Interviewer: The target is the IprA winged helix-turn-helix domain-containing protein from Enterobacterales.

Its sequence: MQAIEKSVISADCTDRKDKPNSHIQNLINCFLPYANTFETNNKQIFNYGNQDENTIIILLEGSISLYRKHDNMILNSESAPFIFGMGQQSTSPEYLFLRTQEPCLVATLSLTEAHRLIDDNELWESLAKLLIYTIARVYAHCAKISQLSAYEIIRFQLLELMNESPEIRSKTTAANYIISRTFLSRSGTMRILAELRAGNYISIEKGILHNVNHLPLKY

The starting minibinder: GWLTLLQVFKNHVLFRDENGDIPVIRKKYFSKEDIEILEKRPKRVRLRETKDGRYVVLEVESN

The two are predicted to dock like this:
Amino acid sequence: MQAIEKSVISADCTDRKDKPNSHIQNLINCFLPYANTFETNNKQIFNYGNQDENTIIILLEGSISLYRKHDNMILNSESAPFIFGMGQQSTSPEYLFLRTQEPCLVATLSLTEAHRLIDDNELWESLAKLLIYTIARVYAHCAKISQLSAYEIIRFQLLELMNESPEIRSKTTAANYIISRTFLSRSGTMRILAELRAGNYISIEKGILHNVNHLPLKY
Amino acid sequence: GWLTLLQVFKNHVLFRDENGDIPVIRKKYFSKEDIEILEKRPKRVRLRETKDGRYVVLEVESN
């Protein structure tokens, strides 16, 4: 029972294993000759709704997060290879923006051109695989934060943080990671983190999460 | 295998491999000497990845 449940919980927290890398690469290979490629700084912002025409952001190296403007909540975080913006419709979502989490290599392409290239090269299956993965990531996140207690949300986010790249893990405090992705207050988050640290369930130094031991399911 | 050199950016180098995929490598993983070679924009290069994740330019094909 315990081992099976841990495996299921771990699979839920590490949904990146389902990432359709070969399909994403096929889309990138198709798009890149027609795209405008450039390097970014860290914390560089891309606003979907600033242009007359919808654009996609092709992530070739690095990591980017999708934010909701209203409260700056992170809705999704992805590392290369990935493509943002394929799910846009006729009206750009002015309530969203992308921000780089490190210096990146990216490319931009109009959504119209991306659709034409997909059609010309019979890559609709690859787009579907990308969209299914993206939806599953966002859906799992939304489901967890809407259904769980504050402790359970923090537990989930600590496990997610341990699955991030070394760059993100070493530069993002546990508290900031949690509050940027959830509705939890800083003070409530800090109190629970302090309790978990005192109980030796986690190892945090200068706010950076180094290790997670066996976290209880309820606290 | 041989990689076609597509573009050299300030901090990245972009290639196309024989499968059509587009590997991207940060310049910090090359020696200074090899970066100078890549900056001359050879048509194709052959690379070797070392055990510690760095890259060495073995051969170049000029334009």
């Amino acid at each position: 029972m315990q081992a099976i449940e841990k495996s299921v919980i771990s699979a839920d927290c590490t949904d990146r294993k389902d990432k359709p890398n070969s399909h994403i690469q096929n889309l990138i290979n198709c798009f890149l000759p027609y795209a405008n490629t450039f390097e970014t700084n860290n914390k560089q912002i891309f606003n979907y709704g600033n242009q007359d025409e919808n654009t996609i952001i092709i992530l070739l190296e690095g990591s980017i997060s999708l934010y909701r403007k209203h409260d700056n909540m992170i809705l999704n975080s992805e590392s290369a290879p990935f493509i943002f913006g394929m799910g846009q419709q006729s009206t750009s979502p002015e309530y969203l923006f992308l921000r780089t989490q490190e210096p990146c290599l990216v490319a931009t392409l109009s959504l119209t051109e991306a659709h034409r290239l997909i059609d010309d090269n019979e890559l609709w299956e690859s787009l579907a695989k990308l969209l299914i993965y993206t939806i599953a990531r966002v859906y799992a996140h939304c489901a967890k934060i809407s259904q769980l207690s504050a402790y359970e949300i923090i537990r989930f986010q600590l496990l997610e943080l341990m699955n991030e790249s070394p760059e993100i893990r070493s530069k993002t405090t546990a508290a900031n990671y949690i509050i940027s992705r959830t509705f939890l207050s800083r003070s409530g988050t800090m109190r629970i983190l302090a309790e978990l640290r005192a109980g030796n369930y986690i190892s945090i130094e200068k706010g950076i999460l180094h290790n997670v031991n066996h976290l209880p399911l309820k606290y | 295998g041989w990689l076609t050199l597509l573009q050299v950016f300030k901090n990245h180098v972009l290639f196309r491999d024989e499968n059509g995929d587009i590997p991207v490598i940060r310049k910090k993983y090359f020696s200074k000497e090899d970066i100078e070679i890549l900056e001359k924009r050879p048509k194709r290069v052959r690379l070797r990845e070392t055990k510690d994740g760095r890259y060495v330019v073995l051969e170049v094909e000029s334009n």

Designer: All structures and binding outcomes here are computed predictions, not assay measurements.

Interviewer: The first round changes the binder's phenylalanine 9 to arginine, isoleucine 22 to valine, arginine 26 to proline and valine 57 to isoleucine. What happens?

Designer: Binding is predicted to weaken, and no reliable pose emerges. Originally, loop residue Phe9 rests on the target's Thr37, Glu39 and Leu105, Ile22 meets its Leu32, and Arg26 forms salt bridges with its Glu61 and Glu102. Val57 has no steady contact. Proline may disrupt its strand, but the effects can't be separated.

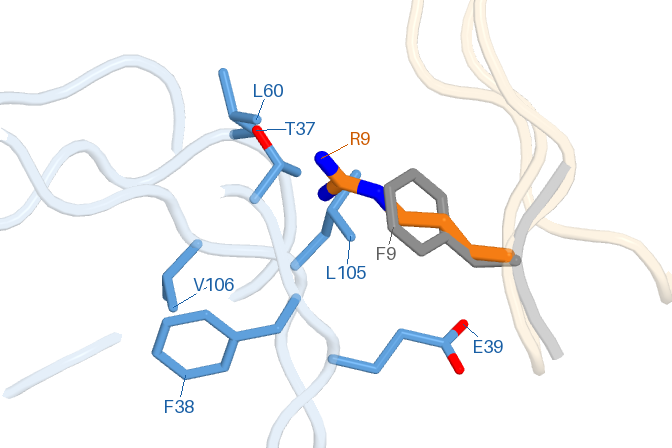
Binder phenylalanine 9 to arginine, old side chain gray and new orange, with target residues including Thr37, Glu39 and Leu105 in blue. Dashes in these pictures mark polar contacts in a single prediction; some don't hold up in repeat predictions, and the text doesn't count them.

Interviewer: And phenylalanine 9 to arginine alone?

Designer: That also weakens predicted binding, leaving the binder's placement uncertain. A positive charge near target Glu39 apparently can't replace the ring's packing.

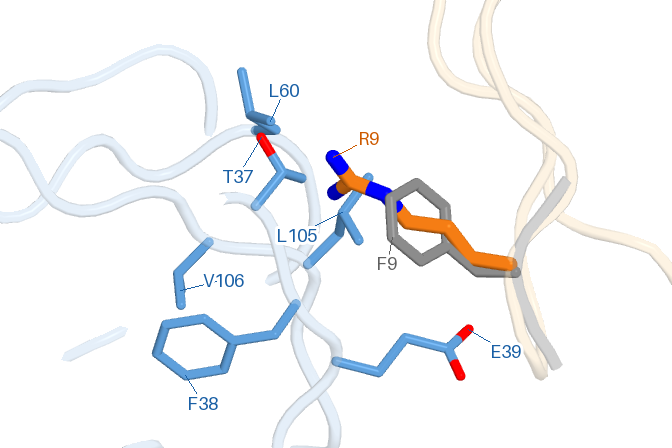
Binder phenylalanine 9 to arginine, beside target Thr37, Glu39 and Leu105.

Interviewer: What about histidine 12 to glutamine, in the binder's second strand?

Designer: Weaker binding is predicted, without a dependable pose. His12 hydrogen-bonds to target Glu39 through backbone and side chain, and lies against target Glu61 and Leu105. Glutamine can hydrogen-bond too, so the ring's shape may matter.

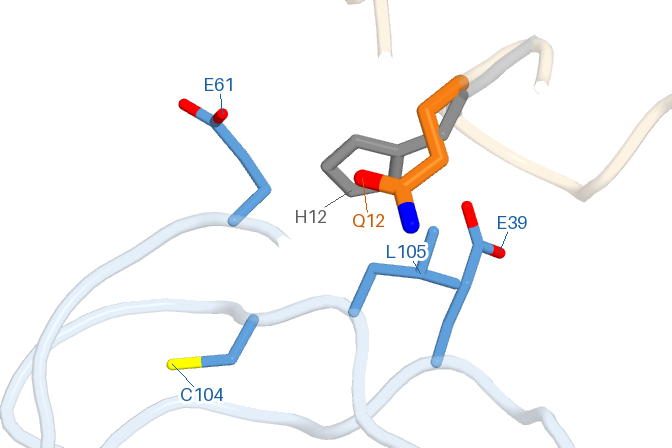
Binder histidine 12 to glutamine, near target Glu39, Glu61 and Leu105.

Interviewer: Next come asparagine 11 to arginine, leucine 14 to threonine, aspartate 21 to glutamate and arginine 26 to glycine.

Designer: Together they are predicted to weaken binding. In the starting binder, Asn11 makes a backbone hydrogen bond with the target's Glu39, Leu14 grazes its Leu32 and Leu105, and Asp21 touches its Gln25 and hydrogen-bonds to its Asn29. Glycine might loosen the third strand, but there is no trustworthy pose to check.

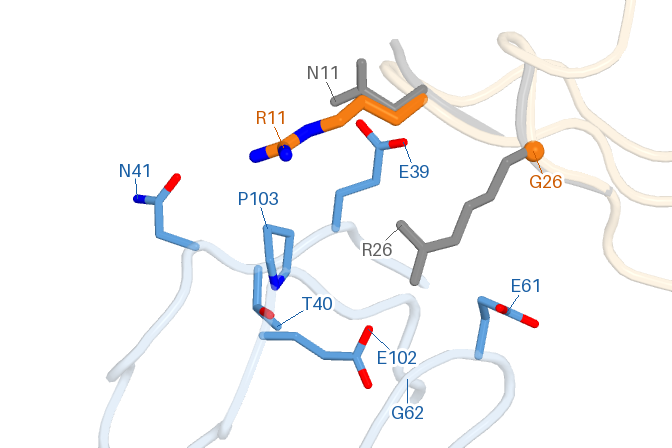
Binder asparagine 11 to arginine and arginine 26 to glycine, with target Glu39, Glu61 and Glu102.

Interviewer: How about phenylalanine 9 to histidine, asparagine 11 to leucine, aspartate 21 to asparagine and isoleucine 22 to methionine?

Designer: Modelled binding weakens, and the complex is unresolved. Histidine is more polar than phenylalanine and may suit target Leu105 less well, though any of these mutations could be responsible.

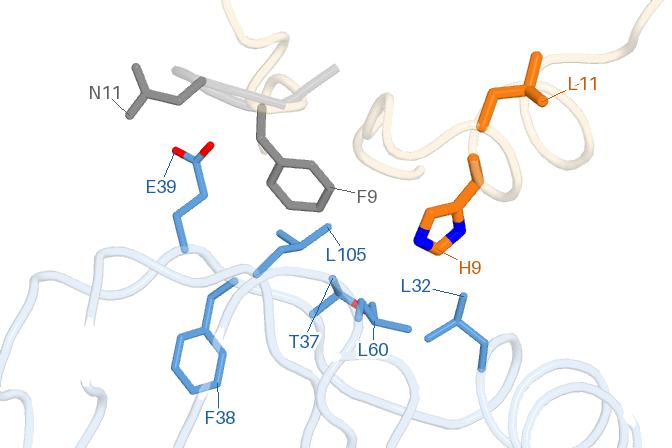
Binder phenylalanine 9 to histidine and asparagine 11 to leucine, with target Thr37, Glu39 and Leu105.

Interviewer: And lysine 10 to histidine, asparagine 11 to arginine, aspartate 21 to histidine and arginine 26 to leucine?

Designer: This set is expected to weaken binding, with no clear docking. The binder's loop holds target Glu39 through backbone bonds at Lys10 and Asn11, and new side chains could reshape it. Leucine also can't form Arg26's salt bridges.

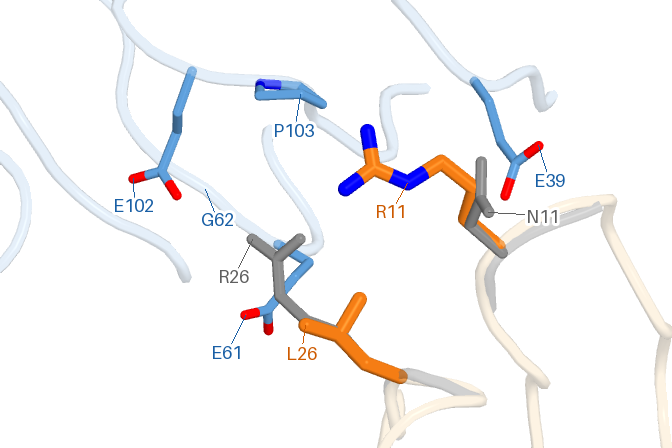
Binder arginine 26 to leucine and asparagine 11 to arginine, with target Glu39, Glu61 and Glu102.

Interviewer: What does arginine 26 to glutamate do by itself?

Designer: It is predicted to weaken binding, so the starting design remains the current lead. The pose is uncertain, but repulsion from target Glu61 and Glu102 is a plausible cause.

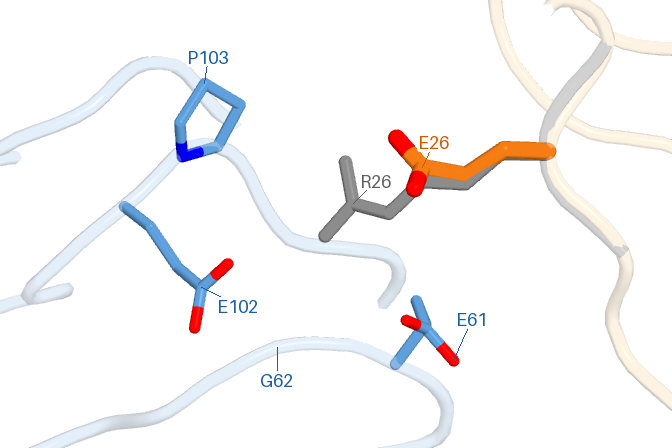
Binder arginine 26 to glutamate, near target Glu61 and Glu102.

Interviewer: And arginine 26 to lysine?

Designer: This is predicted to strengthen binding and becomes the current lead. Lysine stays positive and still lies against target Glu61, although the salt bridges disappear. Elsewhere, binder Tyr55 gains contact with target Ile4. A subtly different fit may help, but the local contacts don't explain the gain.

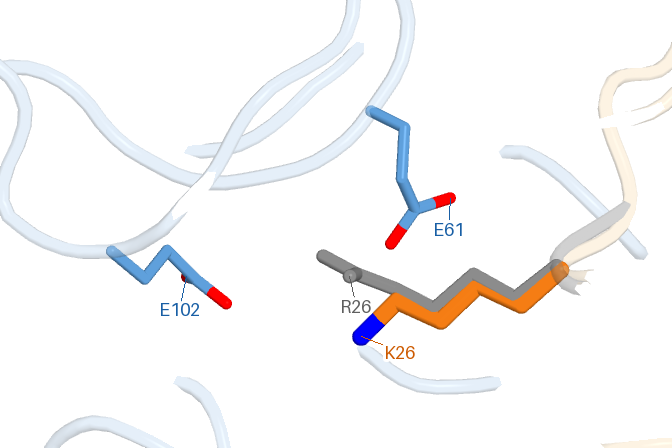
Binder arginine 26 to lysine, near target Glu61 and Glu102.

Interviewer: With Lys26 carried forward, what about histidine 12 to arginine?

Designer: Predicted binding weakens sharply, and no convincing pose remains. Despite the attraction offered by target Glu39 and Glu61, the longer arginine may not fit histidine's place in this arrangement.

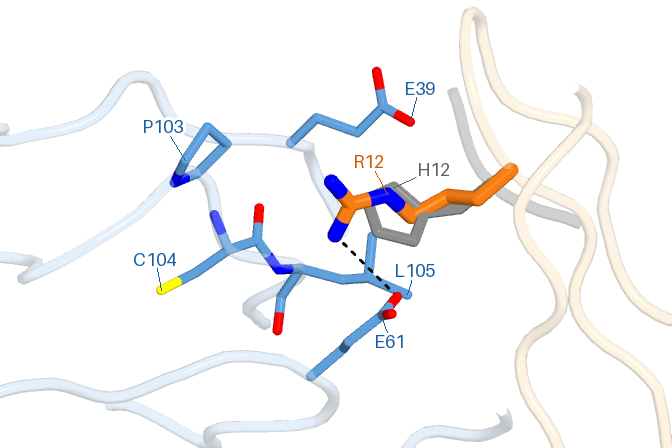
Binder histidine 12 to arginine, with target Glu39, Glu61 and Pro103.

Interviewer: The next round combines asparagine 11 to histidine, histidine 12 to threonine, valine 24 to methionine and isoleucine 25 to threonine.

Designer: Much weaker binding is predicted, with no settled placement. In the current lead, Val24 sits against target Leu105 and Ile25 against target Ile4. Methionine might crowd the interface, while the small threonines offer less packing surface, but no single cause is isolated.

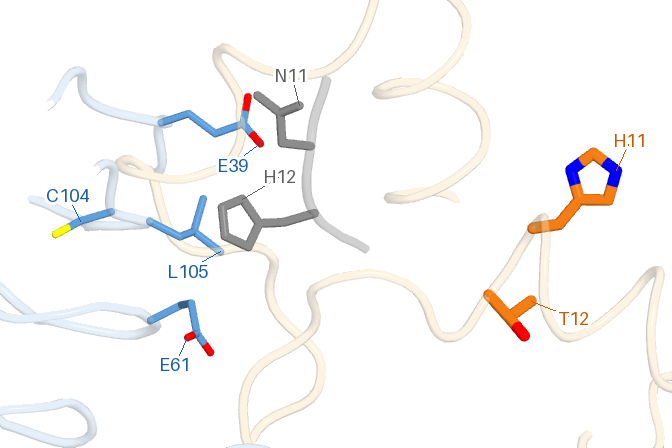
Binder histidine 12 to threonine and asparagine 11 to histidine, with target Glu39, Glu61 and Leu105.

Interviewer: What comes of phenylalanine 9 to leucine?

Designer: The mutation is predicted to weaken binding. Leucine still touches the target's Glu39 but loses its Thr37 and Leu105, and binder Lys26 leaves target Glu61. Being hydrophobic seems insufficient without phenylalanine's reach.

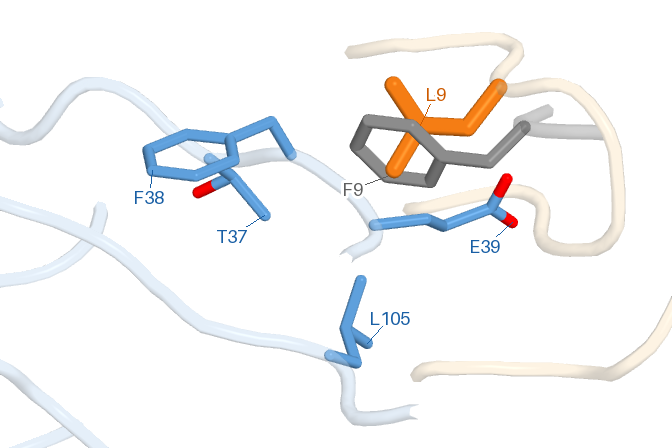
Binder phenylalanine 9 to leucine, beside target Thr37, Glu39 and Leu105.

Interviewer: And histidine 12 to phenylalanine, aspartate 21 to phenylalanine, isoleucine 22 to valine and tyrosine 55 to phenylalanine?

Designer: Computed binding weakens, and the binder shifts. Phe12 keeps packing but loses the hydrogen bonds to target Glu39. Binder positions 21 and 22 let go of target Asn29, and position 55 leaves target Ile4. Added nonpolar contact probably fails to repay the lost hydrogen bonds.

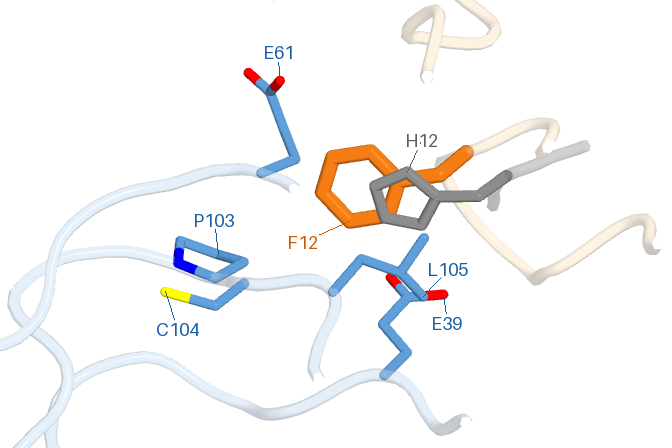
Binder histidine 12 to phenylalanine, with target Glu39, Glu61, Cys104 and Leu105.

Interviewer: What about histidine 12 to arginine, aspartate 21 to tryptophan, proline 23 to threonine and valine 57 to isoleucine?

Designer: They are predicted to strengthen binding greatly, and all four enter the current lead. In a shifted pose, Arg12 keeps the backbone bond to target Glu39, forms salt bridges with target Glu39 and Glu61, and hydrogen-bonds to target Pro103's backbone. Trp21 gives up aspartate's hydrogen bond but spreads its broad ring over the target helix at Asn21, Ser22 and Gln25.

Binder Arg16 now hydrogen-bonds to target Asn29, and Ile22 reaches target Gln25 and Ile28. Thr23 and Ile57 make no steady contact, while Tyr55 leaves target Ile4 and Lys26 leaves target Glu61. Since Arg12 alone does badly, its companions presumably allow a pose that suits it, though none can take sole credit.

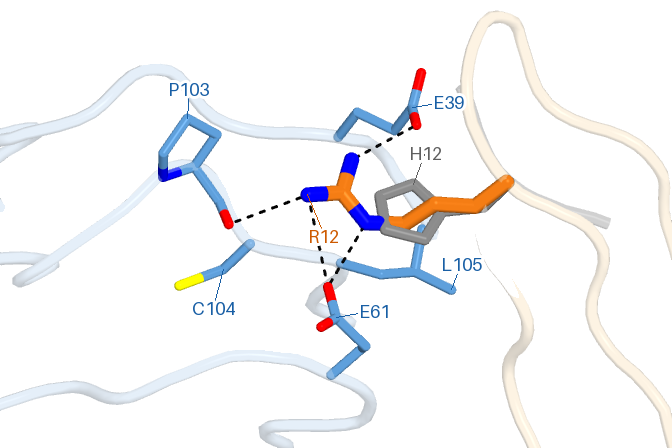
Binder histidine 12 to arginine, with target Glu39, Glu61 and Pro103.

Interviewer: From there, what does arginine 16 to alanine do?

Designer: It greatly weakens predicted binding. The hydrogen bond to target Asn29 vanishes and the binder moves, with Trp21 losing target Asn21 and Ile22 losing target Asn29. This second-strand arginine appears to brace the binder against the helix.

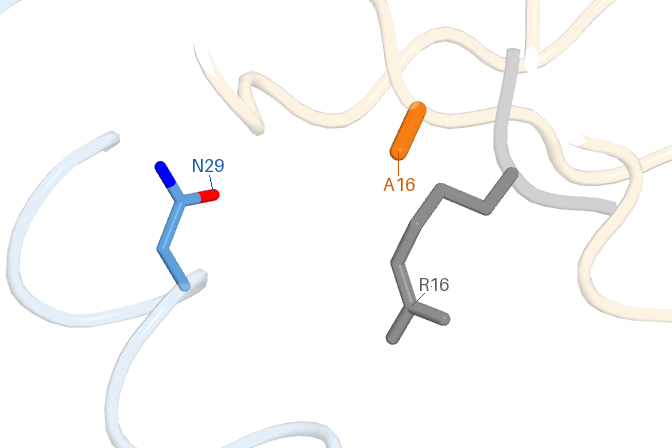
Binder arginine 16 to alanine, beside target Asn29.

Interviewer: And arginine 12 to threonine, leucine 14 to valine, arginine 16 to asparagine and isoleucine 22 to methionine?

Designer: Binding is expected to weaken greatly, with no credible pose. Threonine can't make Arg12's salt bridges, and asparagine may be too short to reach target Asn29. The other mutations could also disturb packing around target Leu32.

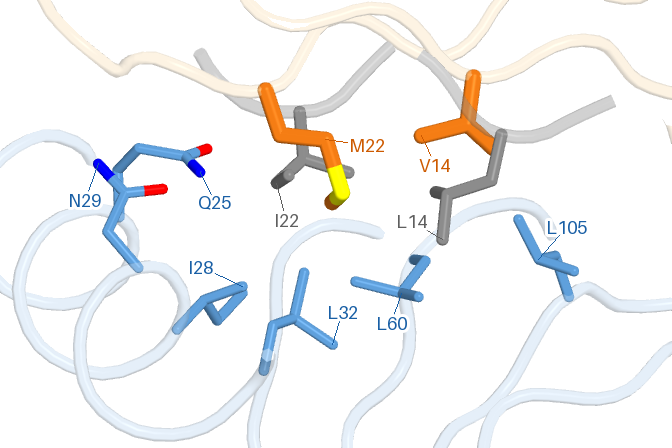
Binder isoleucine 22 to methionine and leucine 14 to valine, with target Ile28, Leu32 and Leu105.

Interviewer: Which design is best overall?

Designer: The one carrying Arg12, Trp21, Thr23, Lys26 and Ile57, predicted to bind far more strongly than the start, with a confidently modelled interface.

Its sequence: GWLTLLQVFKNRVLFRDENGWITVIKKKYFSKEDIEILEKRPKRVRLRETKDGRYVILEVESN

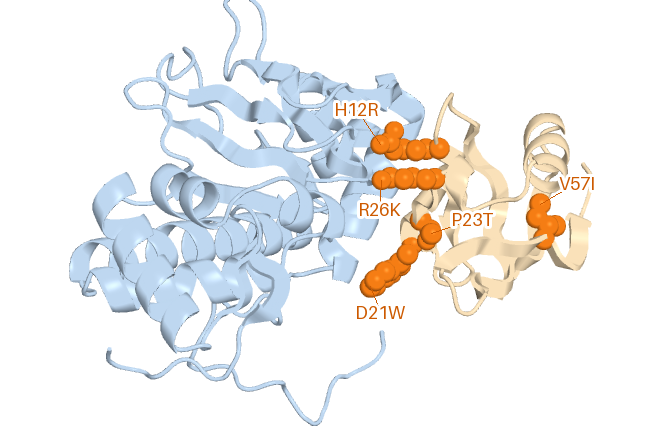
The final complex, target pale blue and binder pale orange, with side chains that differ from the start as orange spheres.

Interviewer: So what does this target want from a binder?

Designer: The predictions favor holding both its strands and its helix. On the strand side, that means phenylalanine at binder position 9, backbone bonds from positions 10 to 12 to target Glu39, and compact Val24 against target Leu60 and Leu105. Arg12 pairs with the target's glutamates, but is favored only alongside its companion mutations. Position 26 does best as lysine, which ends up salt-bridged to target Glu167.

Along the helix, they favor broad Trp21, hydrophobic Ile22 against target Ile28 and Leu32, and the long hydrogen-bond donor Arg16 reaching target Asn29. They disfavor a smaller or positively charged residue at binder position 9, an acid at 26, shortening Arg16, and giving up the hydrogen bonds to target Glu39 and Asn29 for packing alone.